Researcher: The target is a DUF721 domain-containing protein from Bacteroidota, possibly just one domain of it: MRKSNEQSLGEVIQQFIKAYKIEDKITEVQINSAWGKVMGAQIQSFTEKIVFKDKVLTVYLRSAPLREELSMARTKIIEKLNEEVKKKAVKELVFK

The starting design is a 90-residue minibinder: MSEEERRARREKIADFVEKLHQKMEEYEAQGKSFLSDEEVVADLEGEVDFGEILRLLEEEIKENPENAEDLRILLALLKELLEEAERRRQ

This is the structural model for those sequences.
Amino acid sequence: MRKSNEQSLGEVIQQFIKAYKIEDKITEVQINSAWGKVMGAQIQSFTEKIVFKDKVLTVYLRSAPLREELSMARTKIIEKLNEEVKKKAVKELVFK
Amino acid sequence: MSEEERRARREKIADFVEKLHQKMEEYEAQGKSFLSDEEVVADLEGEVDFGEILRLLEEEIKENPENAEDLRILLALLKELLEEAERRRQ
Repeated sequence: MRKSNEQSLGEVIQQFIKAYKIEDKITEVQINSAWGKVMGAQIQSFTEKIVFKDKVLTVYLRSAPLREELSMARTKIIEKLNEEVKKKAVKELVFK
Repeated sequence: MSEEERRARREKIADFVEKLHQKMEEYEAQGKSFLSDEEVVADLEGEVDFGEILRLLEEEIKENPENAEDLRILLALLKELLEEAERRRQ
């Protein structure tokens, strides 16, 4: 039940967004989606999981040669990911 | 649009936000991830018409510039939930 007598729609939305850091959660989902779009299906198939926290993207890959190769392109990958989500979301990229 | 229609739209959006709030509390208490858990999307689809809420949010953004930025954040969340639901049906 909404507390409509004392809260406007804006207050309800702001309280929700602030309490649960909704922008951060949305950015995490956007980055997960962007990884597949930017890197393509083959690299996505080698990706075990992605963890995004505090502007650091950690990508777990099941191929050591791929980890080494992608580490050499880290800056370029960050640029492409941030372009895809249209904000400076990723500051660091770590492959494990 | 009449004042009654505007009020009804805003009430539906606020109810949606309160349902999201409740679900997030429930799942975080269980240690579950809100946006990556198919159970959350399935639960919300049973209680909320995502298509209707998406349309209502788009209308509200046009008529509520004061809150448009926060409404766009909510719209983005809804679109990610809908995309996740579509992905899981495949």

Where is the site?

Modeller: It runs from target Gln7 to Gln30 and is mostly helical, with hydrophobic residues such as Leu9, Phe16 and Ile26 and charged ones such as Glu23 and Lys25. All structures and binding effects here are computed, not measured. The starting binder, our first working design, has no reliably predicted placement on the target.

Researcher: How would binding shift if the binder took on V17I/E18Q/L20K/A76L?

Modeller: It would likely weaken. Three replacements are in helix 1 and one in helix 4. Neither version docks convincingly, so contacts cannot explain the loss.

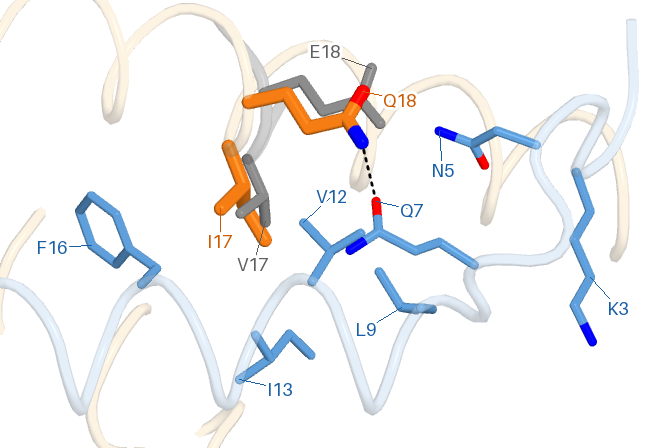
V17I/E18Q near target Leu9, Val12 and Phe16, with old side chains gray, new ones orange and target residues blue. Here and below, any dashes link polar atoms that lie close in one sampled model; the discussion ignores those that don't recur across predictions.

Researcher: What's the likely effect of E18Q/M24V/E60V?

Modeller: Likely a loss in binding. This candidate removes negative charge from helices 1 and 3 and shortens a methionine, but its placement stays uncertain and the cause is unclear.

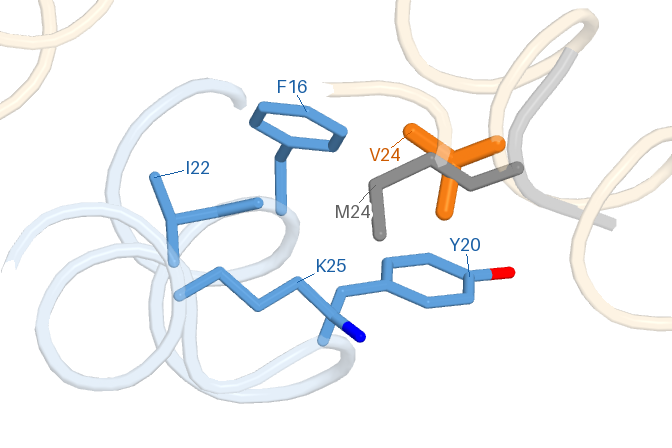
M24V near target Phe16, Tyr20 and Lys25.

Researcher: Would R10Q help or hurt?

Modeller: Neither, really, in the prediction. Helix 1 loses a positive charge, and the binder still has no settled position.

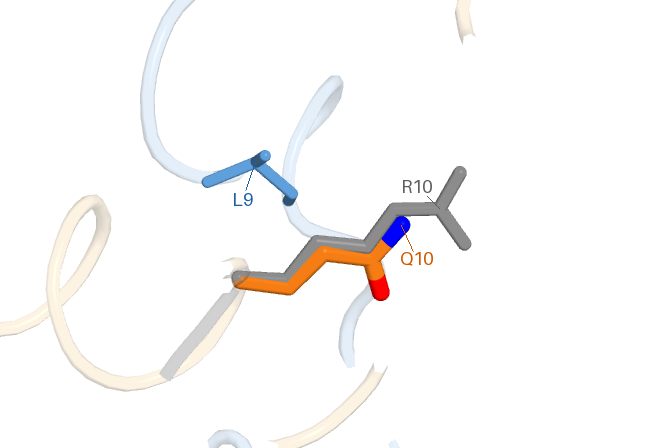
R10Q near target Leu9, with the old binder overlaid on the new pose.

Researcher: Verdict on V17S/L20A/A76Y?

Modeller: Predicted to be detrimental. Helix 1 gives up hydrophobic bulk and helix 4 gains a ring, with no dependable interface to show which matters.

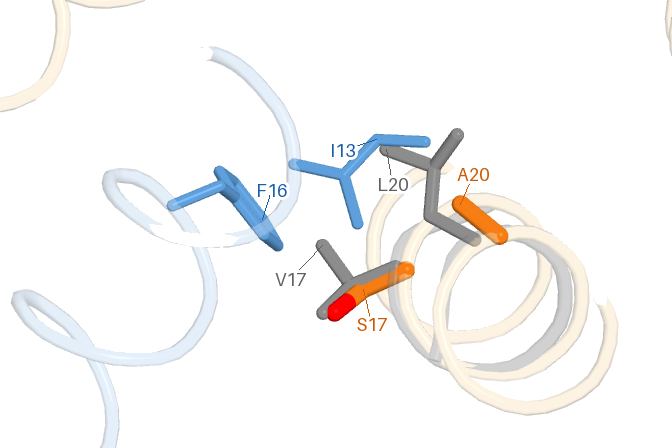
V17S/L20A near target Ile13 and Phe16, with the old binder overlaid on the new pose.

Researcher: Is binding impaired by D70L?

Modeller: No, the prediction is about the same. Trading this helix 4 acid for a hydrophobic side chain does not anchor the binder.

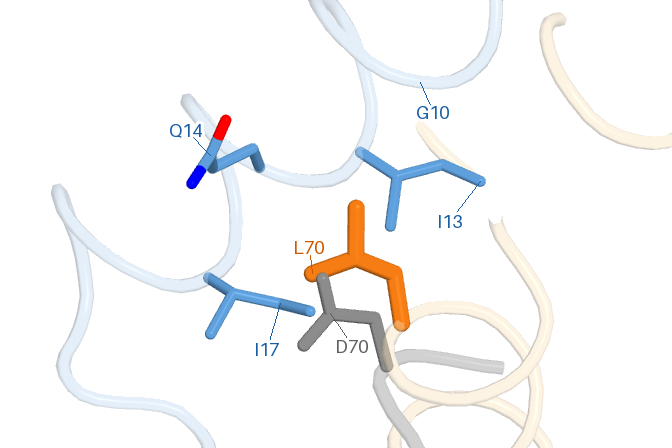
D70L near target Ile13, Gln14 and Ile17.

Researcher: How would binding shift with E25A?

Modeller: It would probably not shift. Trimming this helix 1 glutamate leaves the docking unresolved, and the starting binder remains the working design.

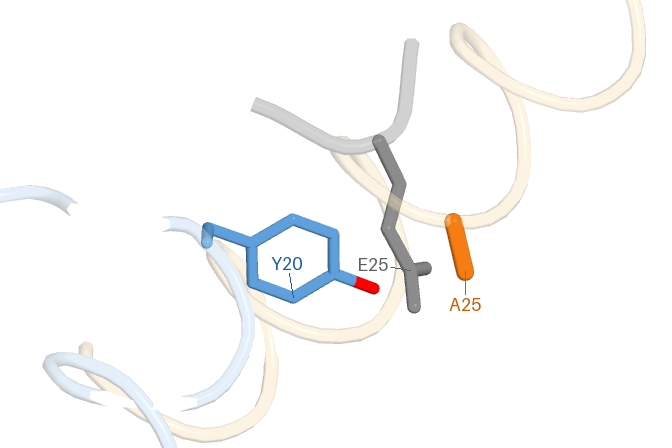
E25A near target Tyr20.

Researcher: What's the likely effect of A14K/E18F/E80I?

Modeller: Likely a large gain, and a defined binding pose appears. In helix 1, binder Lys14 hydrogen-bonds to the backbone of target Gln7 and lies against target Leu9 and Val12, while binder Phe18 also covers that valine. In helix 4, binder Ile80 meets target Ile26 and Val29.

Replacing acids with nonpolar side chains plausibly suits these greasy patches at opposite ends of the site, though no replacement can take sole credit. This becomes the working design.

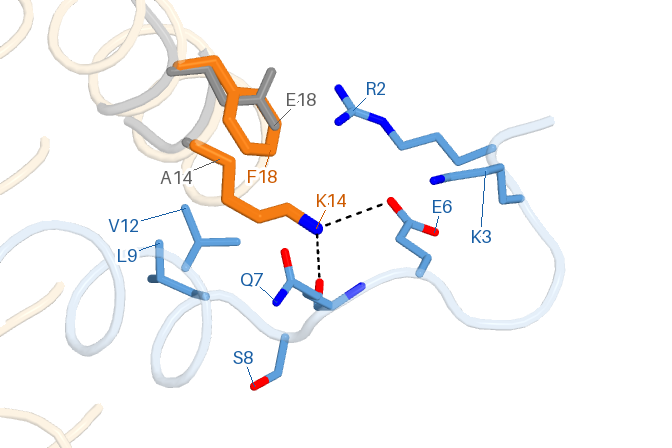
A14K/E18F near target Gln7, Leu9 and Val12.

Researcher: Would E11Q/F18Y/I73V/L74R help or hurt?

Modeller: Hurt badly, by the prediction, and the pose becomes unreliable. In the working design, binder Phe18 touches target Val12, binder Ile73 touches target Ile17 and Glu23, and binder Leu74 touches target Ile13. Binder Glu11 has no lasting partner. Putting arginine against an isoleucine is a plausible culprit, but the added hydroxyl or shorter valine could contribute.

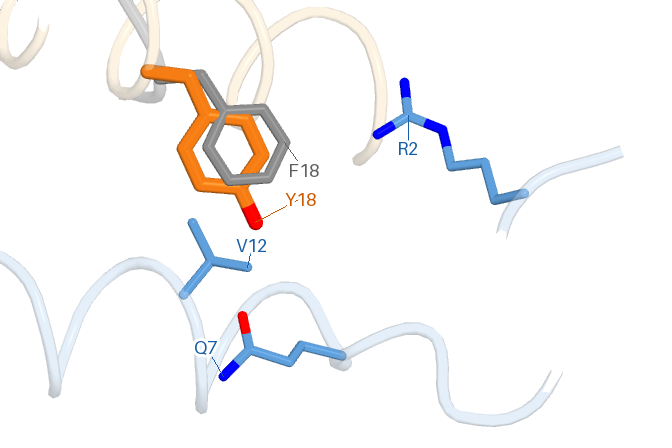
F18Y overlaid on the earlier pose, near target Arg2, Gln7 and Val12.

Researcher: Verdict on E28R/L35M/E60D/I73T?

Modeller: Detrimental in the model. Binder Arg28 still meets target Tyr20 but cannot keep the glutamate's salt bridge to target Lys25. Binder Met35 loses target Val29, the shorter Asp60 only grazes target Leu9, and Thr73 loses target Glu23. These losses seem to outweigh new contacts elsewhere, including a hydrogen bond from binder Glu25 to target Tyr20.

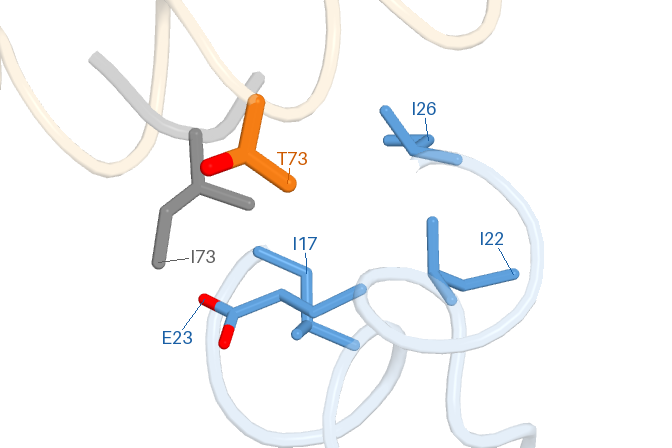
I73T near target Ile17, Ile22, Glu23 and Ile26.

Researcher: Is binding impaired by E25D/E60T/I73V/L77I?

Modeller: Yes, it is predicted to be impaired. Binder Asp25 gains a hydrogen bond to target Tyr20, but binder Thr60 no longer holds target Leu9, and Val73 loses target Glu23. Binder Ile77 keeps target Ile22 while exchanging target Phe16 for Ile26. Both this candidate and the previous one shorten binder positions 60 and 73, suggesting that reach matters there, though neither is isolated.

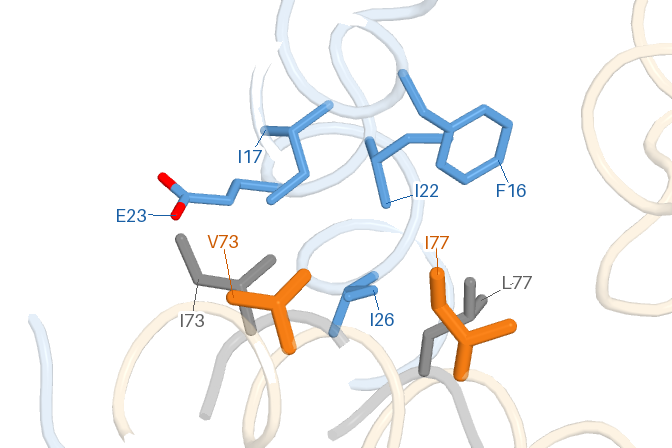
I73V/L77I near target Phe16, Ile17, Glu23 and Ile26.

Researcher: How would binding shift with L35P?

Modeller: It would probably strengthen. The binder's loop leucine lies against target Lys25 and Val29, and proline keeps only the valine. Neighbouring binder Phe34 gains target Ile22, while binder Glu28 loses its salt bridge to target Lys25. Proline restricts the backbone, so it may hold the loop in a shape that presents the phenylalanine. It joins the working design.

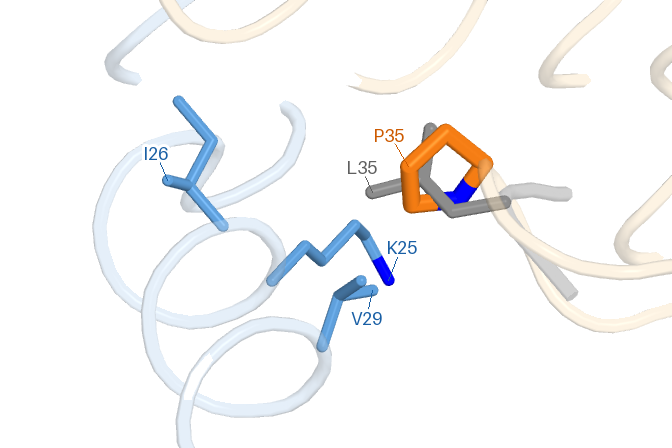
L35P near target Lys25, Ile26 and Val29.

Researcher: What's the likely effect of L20Y/M24I/D70L/L71A?

Modeller: Likely a large loss, with no trustworthy pose left. Beforehand, binder Leu20 and Met24 both rest on target Phe16, with the methionine also reaching target Tyr20 and Lys25. Binder Asp70 and Leu71 meet target Ile17 and Ile13 respectively. Reshaping so much central packing probably spoils the fit. D70L looked neutral alone, but in a binder without a defined interface.

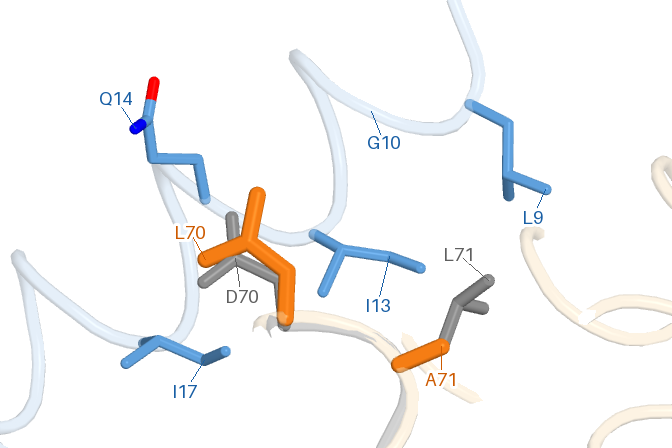
D70L/L71A overlaid on the earlier pose, near target Ile13, Gln14 and Ile17.

Researcher: Would E28W help or hurt?

Modeller: It is expected to hurt severely. Like the glutamate, this helix 1 tryptophan touches target Tyr20. However, the backbone of binder His21 loses its hydrogen bond to that tyrosine, and binder Pro35 leaves target Val29. The bulky ring may push nearby contacts out of alignment.

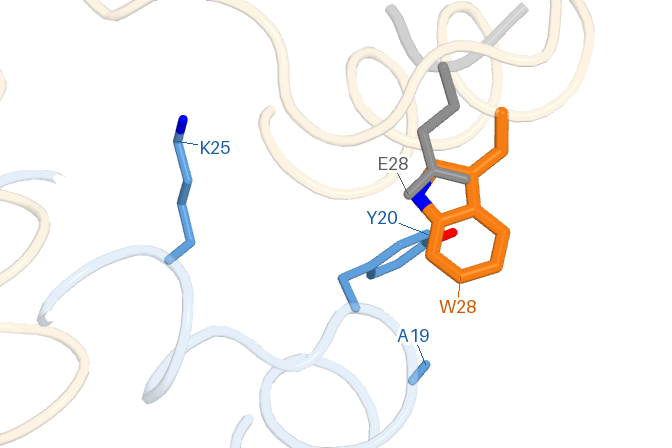
E28W near target Ala19, Tyr20 and Lys25.

Researcher: Verdict on F34Y?

Modeller: Computed to be detrimental. The loop's ring moves from target Ile22 to Lys25, which also gains a salt bridge with binder Asp37. Meanwhile, target Tyr20 loses binder Glu28 and the backbone hydrogen bond from binder His21, and target Val29 loses binder Pro35. The hydroxyl may favor a more polar setting, at the expense of the surrounding fit.

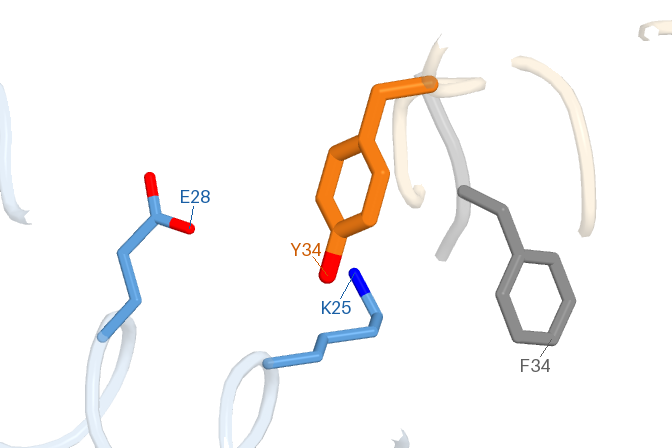
F34Y near target Lys25 and Glu28, with the old binder overlaid on the new pose.

Researcher: Is binding impaired by E25N?

Modeller: No, predicted binding is preserved. Binder Asn25 hydrogen-bonds to target Tyr20, which the glutamate only brushes. The bond may merely replace one to water. The working design keeps its glutamate.

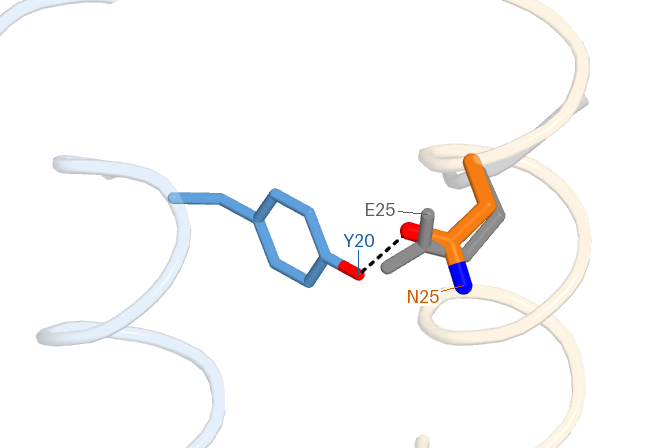
E25N near target Tyr20.

Researcher: How would binding shift with L20H?

Modeller: It would likely weaken sharply, and the docking becomes uncertain. Binder Leu20 sits against target Phe16, and a polar, flat histidine probably fills that space poorly. This lone replacement points to a need for leucine's shape and hydrophobicity, consistent with the losing candidates that carry lysine, alanine or tyrosine here.

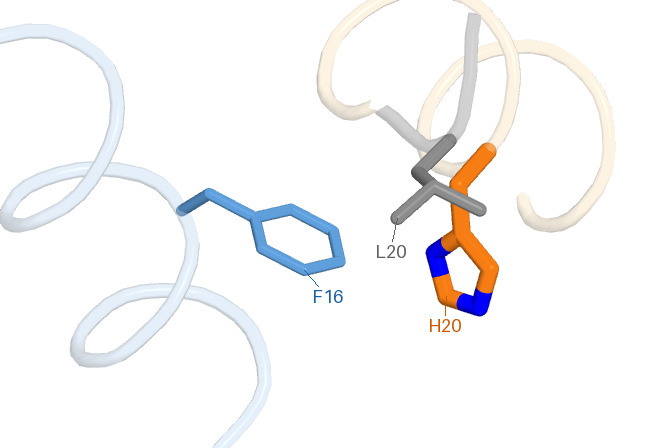
L20H overlaid on the earlier pose, near target Phe16.

Researcher: What's the likely effect of F34L/L71M/L77K/I80E?

Modeller: Likely a large loss, with the binder sitting differently. Binder Lys77 leaves target Phe16 and Ile26 for the stretch from Gln7 to Val12, and binder Glu80 leaves target Ile26 and Val29 for Asn5. Binder Met71 moves from target Ile13 to Phe16 and Tyr20, while binder Leu34 has no steady partner. Charging helix 4's hydrophobic face probably makes the original arrangement too costly.

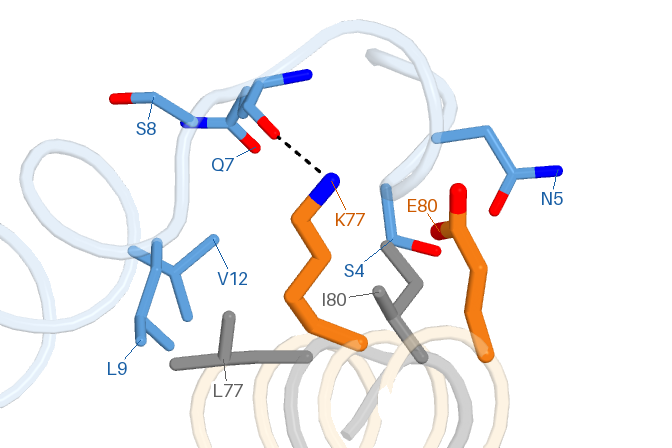
L77K/I80E near target Asn5, Gln7 and Leu9, with the old binder overlaid on the new pose.

Researcher: Would R10Q/I13V/L77H help or hurt?

Modeller: Hurt greatly, the model suggests, leaving no credible placement. Binder Arg10 and Ile13, both against target Leu9, become shorter. Binder Leu77, against target Phe16 and Ile26, becomes polar. Either change could undermine the packing, and R10Q's earlier neutrality without a pose does not clear it.

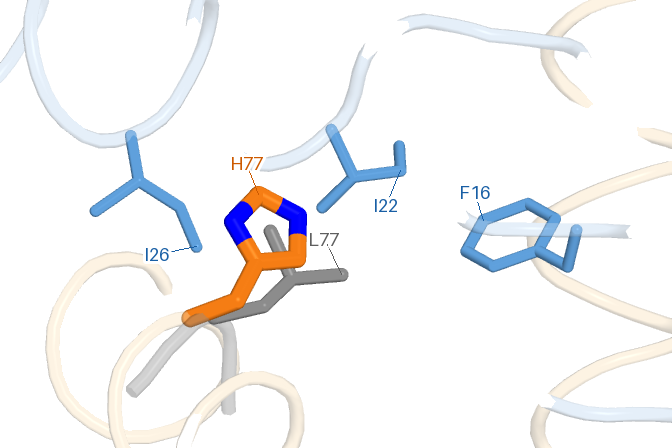
L77H overlaid on the earlier pose, near target Phe16, Ile22 and Ile26.

Researcher: Verdict on E25Q/E69R/A76Q/L82I?

Modeller: Predicted to be beneficial, so it becomes the working design. In helix 4, binder Arg69 forms a salt bridge with target Glu23, where the glutamate had no stable contact. Binder Gln76 rests against target Ile26, which alanine hardly reached, although binder Leu77 loses that contact. Binder Gln25 still only skims target Tyr20, and binder position 82 stays off the interface. Complementary charge and longer reach are plausible explanations, but neither is isolated.

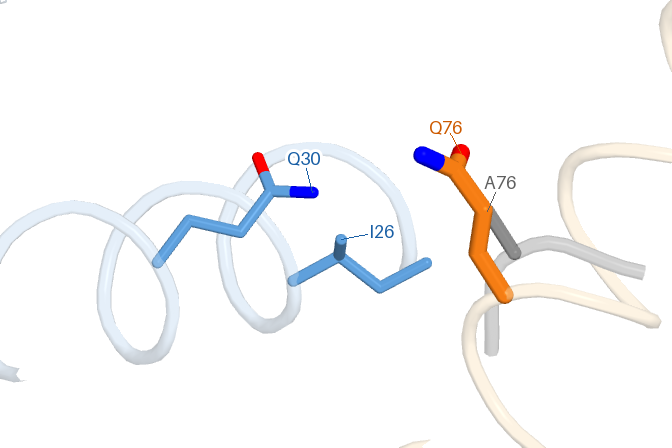
A76Q near target Ile26 and Gln30.

Researcher: Which design is best overall?

Modeller: That last candidate, which has a confidently modelled interface and far better predicted binding than the start. It carries A14K/E18F/E25Q/L35P/E69R/A76Q/E80I/L82I: MSEEERRARREKIKDFVFKLHQKMQEYEAQGKSFPSDEEVVADLEGEVDFGEILRLLEEEIKENPENARDLRILLQLLKILIEEAERRRQ

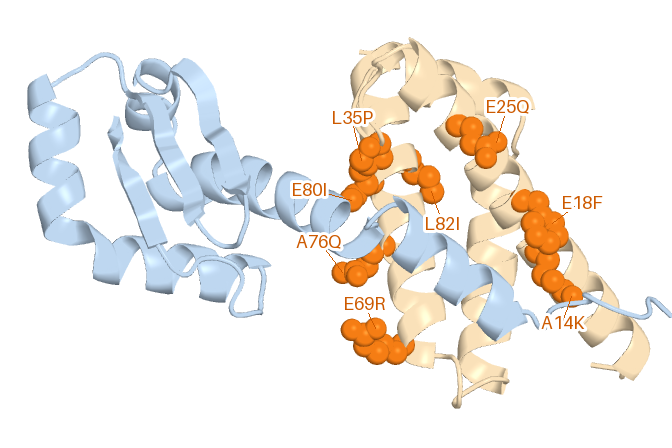
The final complex, with the target pale blue, the binder pale orange and side chains that differ from the start as orange spheres.

Researcher: What does this target want from a binder?

Modeller: The predictions favor continuous hydrophobic cover from helices 1 and 4. At one end, binder Arg10, Ile13, Lys14, Phe18 and helix 3's Glu60 offer long or nonpolar side chains to target Leu9 and Val12, with the lysine also bonding to the target backbone. In the middle, binder Val17, Leu20, Met24 and Leu77 surround target Phe16, while binder Leu71, Ile73 and Leu74 cover target Ile13 and Ile17. At the far end, binder Phe34, Pro35, Gln76 and Ile80 meet target Ile22, Ile26 and Val29.

Among polar contacts, the favored design has binder His21 hydrogen-bonding to target Tyr20 and a positive residue facing target Glu23. Binder position 25 seems tolerant.

The clearest things to avoid are histidine at binder position 20, tryptophan at 28 and tyrosine at 34. The combined replacements also argue, less directly, against shortening positions 60 and 73 or putting charged or polar residues at 74, 77 and 80. In these predictions, an extra hydrogen bond or salt bridge does not make up for disturbed packing.